# Fitting antibody loops to an exposed helix of a nucleotidyltransferase

A tyrosine stands at the start of a helix on the target, with a phenylalanine beside it, offering an antibody both a broad ring to lean on and polar groups to pair with. The target is a predicted nucleotidyltransferase from Actinomycetaceae, possibly a single domain of it, and the binder is an antibody Fv.

Target sequence: MPASLSCVLVGIAAEKIPSLEQLQAAEEDIRDAIKNHKGTGQFWVFGSVARGEATSSSDYDLLVEFLPGASYFNLTALEIQLSEMLGHRVDVMSSKSEGYAADHARSQAVSVDHDRSF

Starting antibody: VH: EVQLVQSGAEVKKPGASVKVSCKASGYTFTDSPIHWVRQAPGQGLEWIGGIITEFGVTKYRQKFQGRVTMTADTSTSTVYMELSSLRSEDTAVYYCARAVDQSDSSGIANFADVWGQGTLVTVSS VL: DVQVTQSPSSLSASVGDRVTITCRSSQSVLDSDGLSSLSWYLHKPGKAPQLLIYEISNRASGVPDRFSGSGSGTDFTLTISSLQPEDFATYYCMQQRGFTLTFGQGTKVEIK

Here is the predicted structure of the unmutated complex.
Amino acid sequence: MPASLSCVLVGIAAEKIPSLEQLQAAEEDIRDAIKNHKGTGQFWVFGSVARGEATSSSDYDLLVEFLPGASYFNLTALEIQLSEMLGHRVDVMSSKSEGYAADHARSQAVSVDHDRSF
Amino acid sequence: EVQLVQSGAEVKKPGASVKVSCKASGYTFTDSPIHWVRQAPGQGLEWIGGIITEFGVTKYRQKFQGRVTMTADTSTSTVYMELSSLRSEDTAVYYCARAVDQSDSSGIANFADVWGQGTLVTVSS
Amino acid sequence: DVQVTQSPSSLSASVGDRVTITCRSSQSVLDSDGLSSLSWYLHKPGKAPQLLIYEISNRASGVPDRFSGSGSGTDFTLTISSLQPEDFATYYCMQQRGFTLTFGQGTKVEIK
């Protein structure tokens, strides 16, 4: 592949910086992946992407709602699948997790369904 | 009575591929991921990657990315690891190991409680 | 990448000795995501590795009381309170972080 920007950049999802725009573009695929791993399909974004501070080395941080009976391996499989889909590391936290980190994540979480947070 | 039984030893030339099988019995195959770990002569244990058998989802150590493929066949309760573009430094004993989704308190589940007997892969010209 | 270093690389001991092996990780198991822990394995030539300790301090089924694990953060210890003839082996710590496993380089325990 030559160093030309024309074909590679157009044909590949945004691989440079994690963004809400990439998540919005992949929303249906993300919801489907969540449902395939015992999730409801509902997710939220937190961390640097949610704050507008992401860099090229940033992760996606997602809160995901899981159905009862979901296991640690459901969460882990989802992380792996979403990381491959999005081209960046994806960290998944259950929306029902307890503790300071989970409370903090929920306090900053935003939905991709709307351009505005709540 | 949980067992992982691996395929027999292989001798390969550089540039070839090898496919090692790991047949599980004594538990519900889709309940537990399978990891692959190797030990080269005079070296320690090295994680290659693993497969979450329920979903066929894989993760590989970076140095093997692009050369390793892991698959699972639920109808035979068998996991396969294929390593391509073999080099002499790939000579090792390869183990499969079962991970468990259990913790009595922490929710951390990813440790290898049952191991296969090992498969020697020798790469020589 | 996570690096896991064991100390010592080898040791010689007699039956009945107390043996201590340490393990240090470049990445704390106390990361905020809660998806990290440490386990210990025994490995003898010609045999498969055997799980001894999981989640830092829990003995696996069938593992004798003389084996104990402790530690937190980045520093961990396996102790064999009274070494037995069957304990001469190579011992590995292993840190899990999510689905990724990282082994220490091993500690060979030899008969004096």

All structures here are predicted, and each mutation's effect is inferred from the modelled interface rather than measured. Numbering is sequential along each chain, and antibody residues are called heavy or light.

At the start, that tyrosine, target Y72, touches heavy A109 and light L35 and hydrogen-bonds to the backbone of light G98. Target F73 rests against heavy P33 and D101. Farther along the helix, CDR-H2 and light F99 cover target T76, A77 and I80. Each step is made on the best design so far and compared with it.

## CDR-H3 and its neighbouring loops

Step 1 makes two heavy-chain mutations, A to N at position 99 and A to F at position 112. The variant ranks worse. In CDR-H3, heavy A99 only grazes target F73, and heavy A112 has no lasting target contact. The variant has no reliable placement on the target, so its contacts cannot explain the result. Larger side chains may disturb the base of the loop.

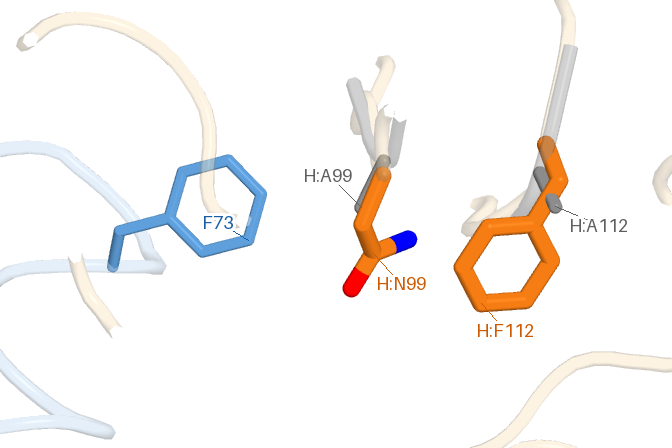
Heavy A to N at position 99 and A to F at position 112 are overlaid on the earlier pose near target F73, with old side chains gray, new ones orange and the target's residue blue. These views use one predicted model apiece and draw its polar contacts as dashes; the text follows the consensus of the predictions, so the two can differ.

Step 2 combines heavy F to Y at position 55 with light F to T at position 99. Predicted affinity is lower. Heavy F55 lies against target H37, N74 and A77, while light F99 covers target T76 and I80. Tyrosine keeps the first ring, but threonine gives up the second, which may leave part of the helix bare. The new pose is uncertain, and the two effects cannot be separated.

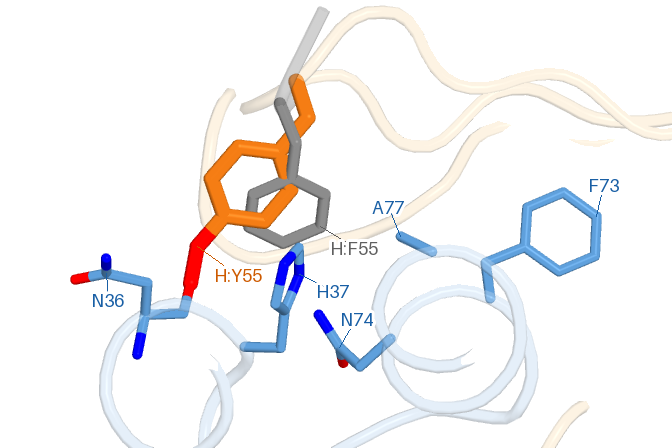
Heavy F to Y at position 55 is shown among target N36, H37, F73, N74 and A77.

Step 3 changes heavy G to R at position 107. Predicted binding is essentially unchanged. The glycine just brushes target Y72, and the arginine finds no steady partner, so its long side chain probably lies outside the interface. The mutation is not carried forward.

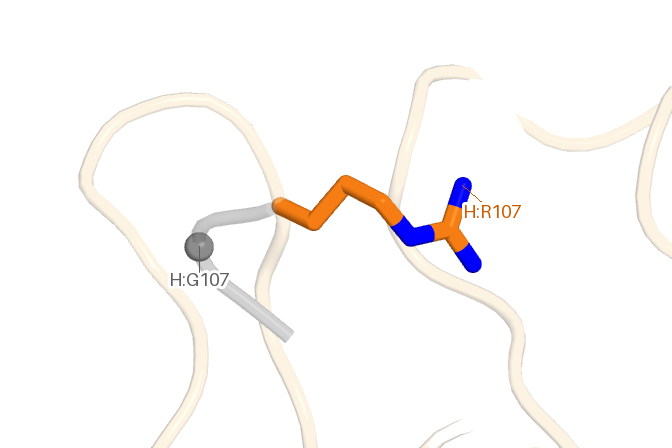
Heavy G to R at position 107 is shown with the old binder laid onto the new pose and no target residue near enough to draw.

In step 4, the heavy chain takes V to Y at position 57 and A to M at position 109. The pair is computed to be unfavorable. Heavy V57 meets target A77 and I80, and heavy A109 sits against target Y72. Both replacements need more room where small side chains already reach the target. Crowding is plausible, though no dependable pose confirms it.

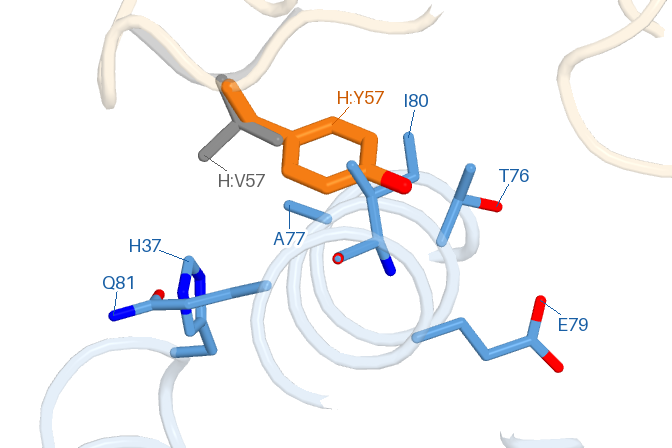
Heavy V to Y at position 57 is overlaid on the earlier pose, near target H37, T76, A77, I80 and Q81.

Step 5 gives the same heavy-chain sites V to L at position 57 and A to V at position 109. This also ranks worse, with no clear pose. Both side chains stay hydrophobic and grow only modestly, which suggests that at least one of the original fits, against target A77 and I80 or against target Y72, is sensitive to shape.

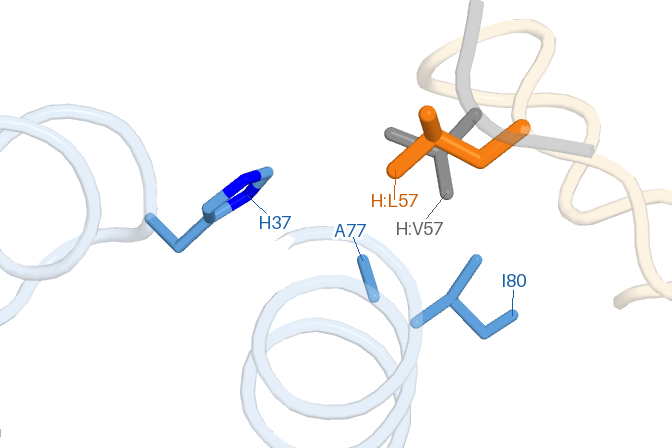
Heavy V to L at position 57 appears beside target H37, A77 and I80.

## CDR-H2 and CDR-H1 along the helix

Step 6 changes heavy E to W at position 54. It is predicted to be harmful. The glutamate lightly touches target K38 and N74, a polar setting that suits a carboxylate. Tryptophan removes the charge and adds a large ring, and the antibody can no longer be placed with confidence.

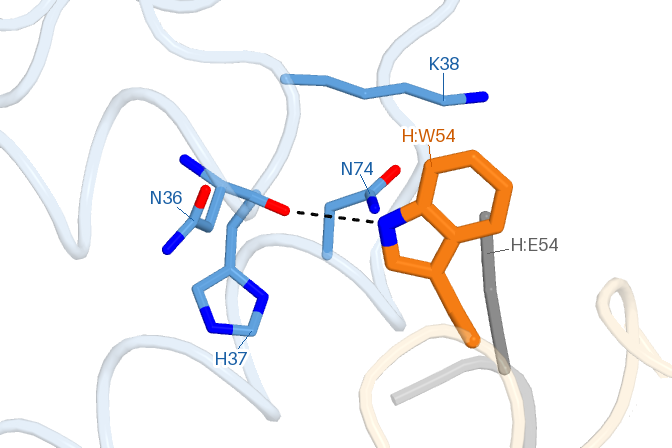
Heavy E to W at position 54 is shown with target N36, H37, K38 and N74.

Step 7 tries heavy E to M at position 54. Predicted binding is again reduced, and the pose is again uncertain. Methionine is flexible and close to glutamate in size, so bulk alone is unlikely to explain both results. The shared loss is the carboxylate, which probably complements the positive charge of target K38 and the amide of target N74.

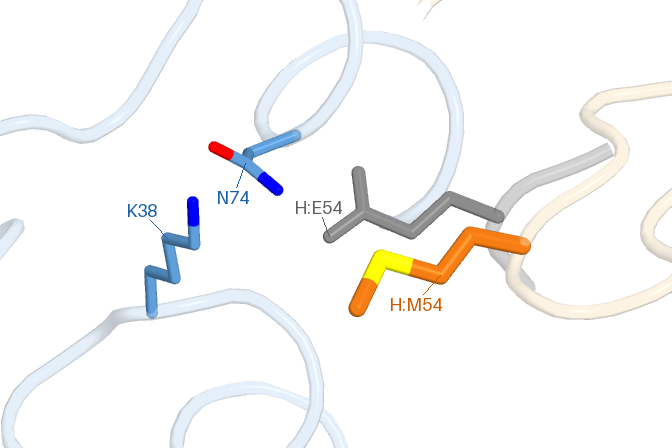
Heavy E to M at position 54 is overlaid on the earlier pose next to target K38 and N74.

Step 8 pairs heavy I to Y at position 52 with heavy N to L at position 110. The result ranks worse. Heavy I52 fits against target T76 and A77, whereas heavy N110 only skims target Y72 and F73. A tyrosine may be too long to sit so close to the helix, but without a trustworthy pose or separate variants, neither mutation can be blamed.

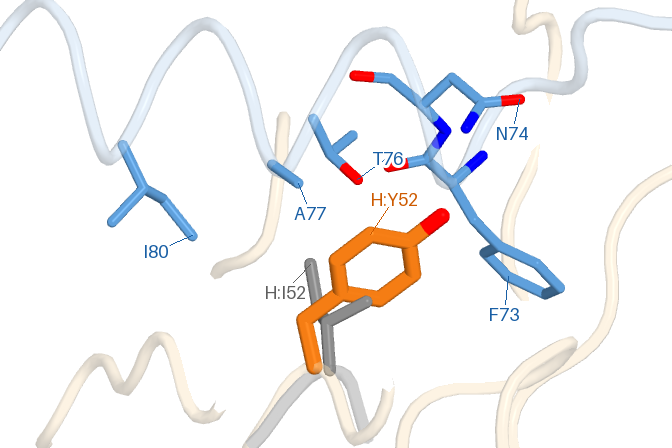
Heavy I to Y at position 52 faces target F73, N74, T76, A77 and I80.

Step 9 introduces heavy P to W at position 33 and heavy T to K at position 58. Predicted affinity drops. Heavy P33 gives target F73 a compact surface to rest on, while heavy T58 has only glancing contact with target I80 and E84. Tryptophan could crowd the target's phenylalanine or reshape CDR-H1, although the variant's pose is too uncertain to tell.

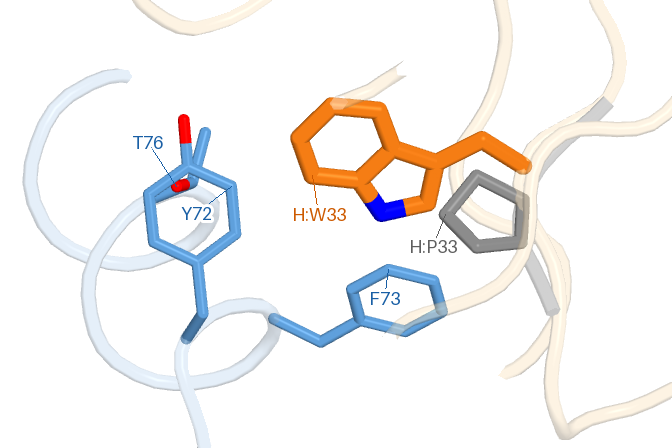
Heavy P to W at position 33 is drawn with target Y72, F73 and T76.

## The loops around target Y72

Step 10 makes two light-chain mutations, L to F at position 35 and F to S at position 99. They are computed to be unfavorable, and no reliable pose emerges. Light L35 originally touches target Y72, and light F99 covers target T76 and I80. As in step 2, a small polar residue replaces the ring at light position 99. This suggests the ring matters, though a second mutation accompanies it both times.

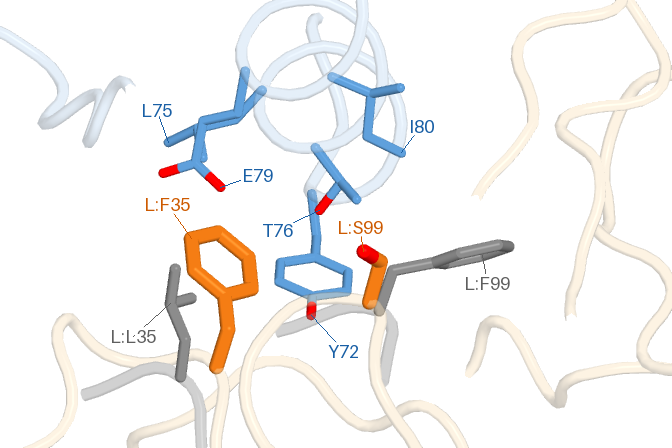
Light L to F at position 35 and F to S at position 99 are overlaid on the earlier pose with target Y72, L75, T76, E79 and I80.

Step 11 changes heavy D to L at position 101. It ranks worse, so the starting antibody is still the best design so far. The aspartate hydrogen-bonds to target S71 and leans on target F73. Leucine has a similar branched shape but no side-chain hydrogen bonding. Its contacts cannot be read reliably, but the result suggests a need for a polar tip here.

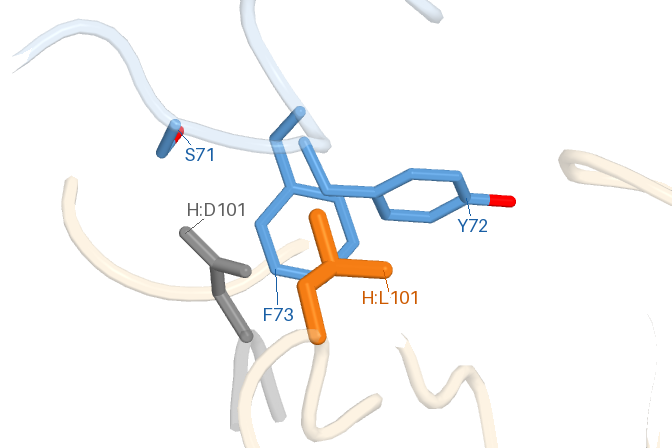
Heavy D to L at position 101 is overlaid on the earlier pose beside target S71, Y72 and F73.

Step 12 combines heavy F to Y at position 55 with heavy D to E at position 101. Predicted binding is improved, and both mutations are carried forward. Heavy Y55 keeps the ring contacts with target H37 and A77 and adds hydrogen bonds to target N74 and the backbone of target N36. Heavy E101 trades the hydrogen bond to target S71 for one to the backbone of target Y72, and lies along target S71, Y72 and F73.

Elsewhere, light R97 is no longer close to the like-charged target R89, and light F99 loses contact with target I80. Each mutation preserves the old chemistry while extending its reach, which may be why the pair is favored. Neither is tested alone, so the credit belongs to the combination.

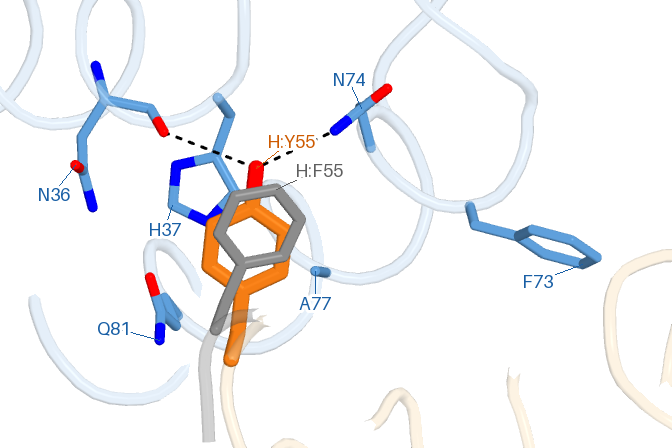
Heavy F to Y at position 55 is shown with target N36, H37, F73, N74, A77 and Q81.

Step 13 changes light G to R at position 98. Predicted affinity is higher, and the arginine stays. In the step 12 design, the glycine makes only faint contact with target Y72. Light R98 hydrogen-bonds to that tyrosine through its backbone and forms a salt bridge with target E79. Compare step 3, where the same substitution finds no partner: an arginine seems to pay off when an opposite charge lies within reach.

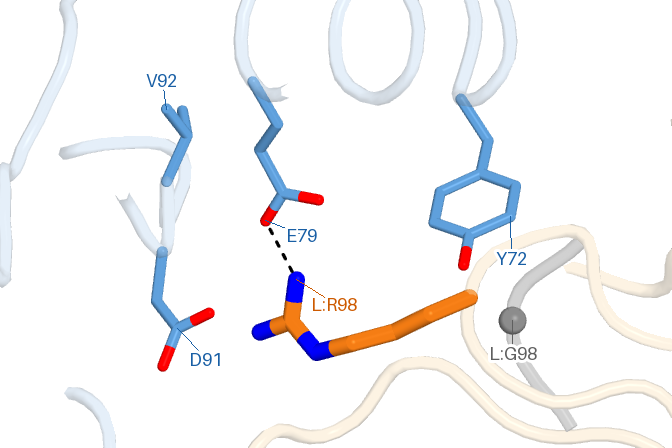
Light G to R at position 98 appears with target Y72, E79, D91 and V92.

## The polar edges and the aromatic centre

Step 14 makes heavy E to I at position 54 and heavy V to I at position 57. The variant ranks worse and is set aside. In the best design so far, heavy E54 hydrogen-bonds to target N74, whereas isoleucine there holds no steady contact. Heavy I57 keeps the valine's contacts with target A77 and I80 but loses target Q81. Light R98 gains packing against target E79 and a salt bridge with target D91, evidently without compensating. Given steps 6 and 7, the missing carboxylate is the likelier cause.

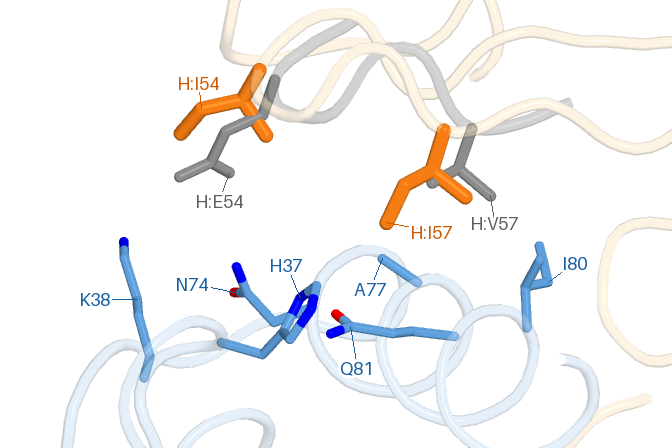
Heavy V to I at position 57 and E to I at position 54 are shown with target H37, K38, N74, A77, I80 and Q81.

Step 15 changes light R to F at position 98. Predicted binding is sharply reduced, so arginine is retained. Phenylalanine cannot replace the salt bridge with target E79, and the pose becomes too uncertain to say whether the backbone hydrogen bond to target Y72 survives. Together with step 13, this suggests that the acidic patch favors positive charge over mere bulk.

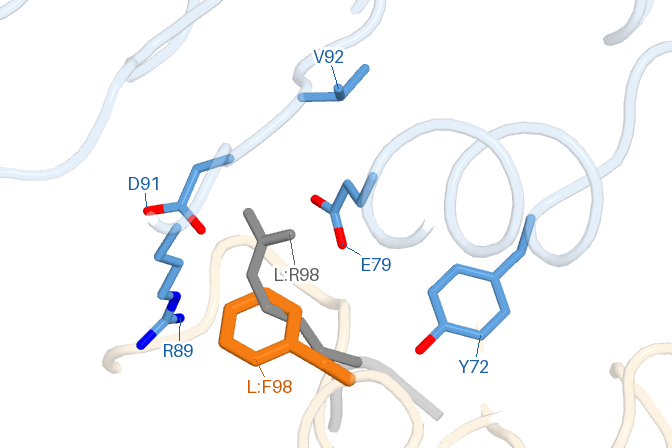
Light R to F at position 98 is drawn among target Y72, E79, R89, D91 and V92.

Step 16 pairs heavy D to E at position 31 with heavy N to I at position 110. The pair is predicted to be helpful and is kept. Heavy position 31 only grazes target F73 with either residue. Heavy N110 by now rests against target Y72 and F73, and isoleucine keeps those contacts with a nonpolar surface that may suit the rings better. Light R98 also gains packing against target E79 and a salt bridge with target D91. Those gains appear in step 14 too, so they do not guarantee a better rank, and neither mutation here is isolated.

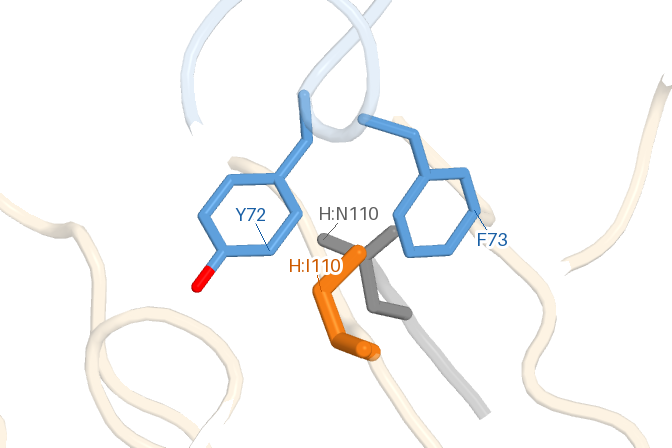
Heavy N to I at position 110 is shown against target Y72 and F73.

## The whole interface

The design from step 16 is the best overall. It ranks far better than the start and has a confidently predicted interface. It carries heavy E31, Y55, E101 and I110, together with light R98.

Final antibody: VH: EVQLVQSGAEVKKPGASVKVSCKASGYTFTESPIHWVRQAPGQGLEWIGGIITEYGVTKYRQKFQGRVTMTADTSTSTVYMELSSLRSEDTAVYYCARAVEQSDSSGIAIFADVWGQGTLVTVSS VL: DVQVTQSPSSLSASVGDRVTITCRSSQSVLDSDGLSSLSWYLHKPGKAPQLLIYEISNRASGVPDRFSGSGSGTDFTLTISSLQPEDFATYYCMQQRRFTLTFGQGTKVEIK

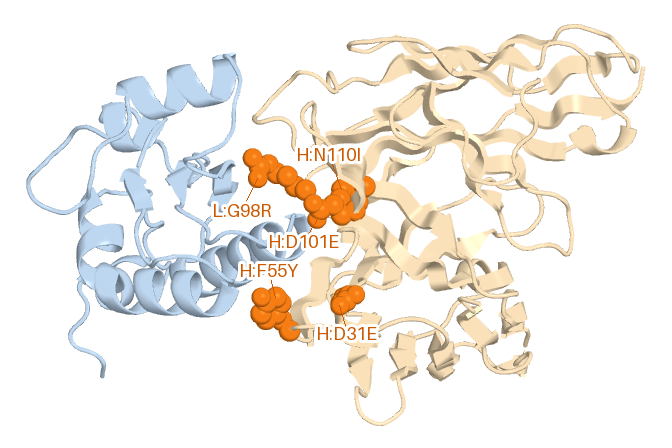
The whole final complex shows the target in pale blue and the antibody in pale orange, with side chains that differ from the start as orange spheres.

The predictions favor a binder that surrounds target Y72 and F73 with closely fitting nonpolar side chains: heavy P33, A99 and I110, and light L35 and F99. Hydrogen bonds to target Y72 complete this centre, coming from heavy E101, light Q96 and the backbones of light R98 and F99. Along target T76, A77 and I80, the favored surface is the moderately sized heavy I52 and V57, supported by heavy K59 and the ring of light F99.

At the edges, the predictions favor matched polar groups. A glutamate at heavy position 54 and a tyrosine at heavy position 55 both hydrogen-bond to target N74, with the ring also covering target H37 and A77. An arginine at light position 98 pairs with target E79 and D91, even though target R89 lies close to both it and light R97.

The clearest thing to avoid is a hydrophobic replacement for the charged residues at heavy positions 54 and 101 or light position 98. With less certainty, since the mutations come in pairs, the predictions also disfavor removing the ring at light position 99 and enlarging the side chains at heavy positions 33, 52, 57, 99 and 109.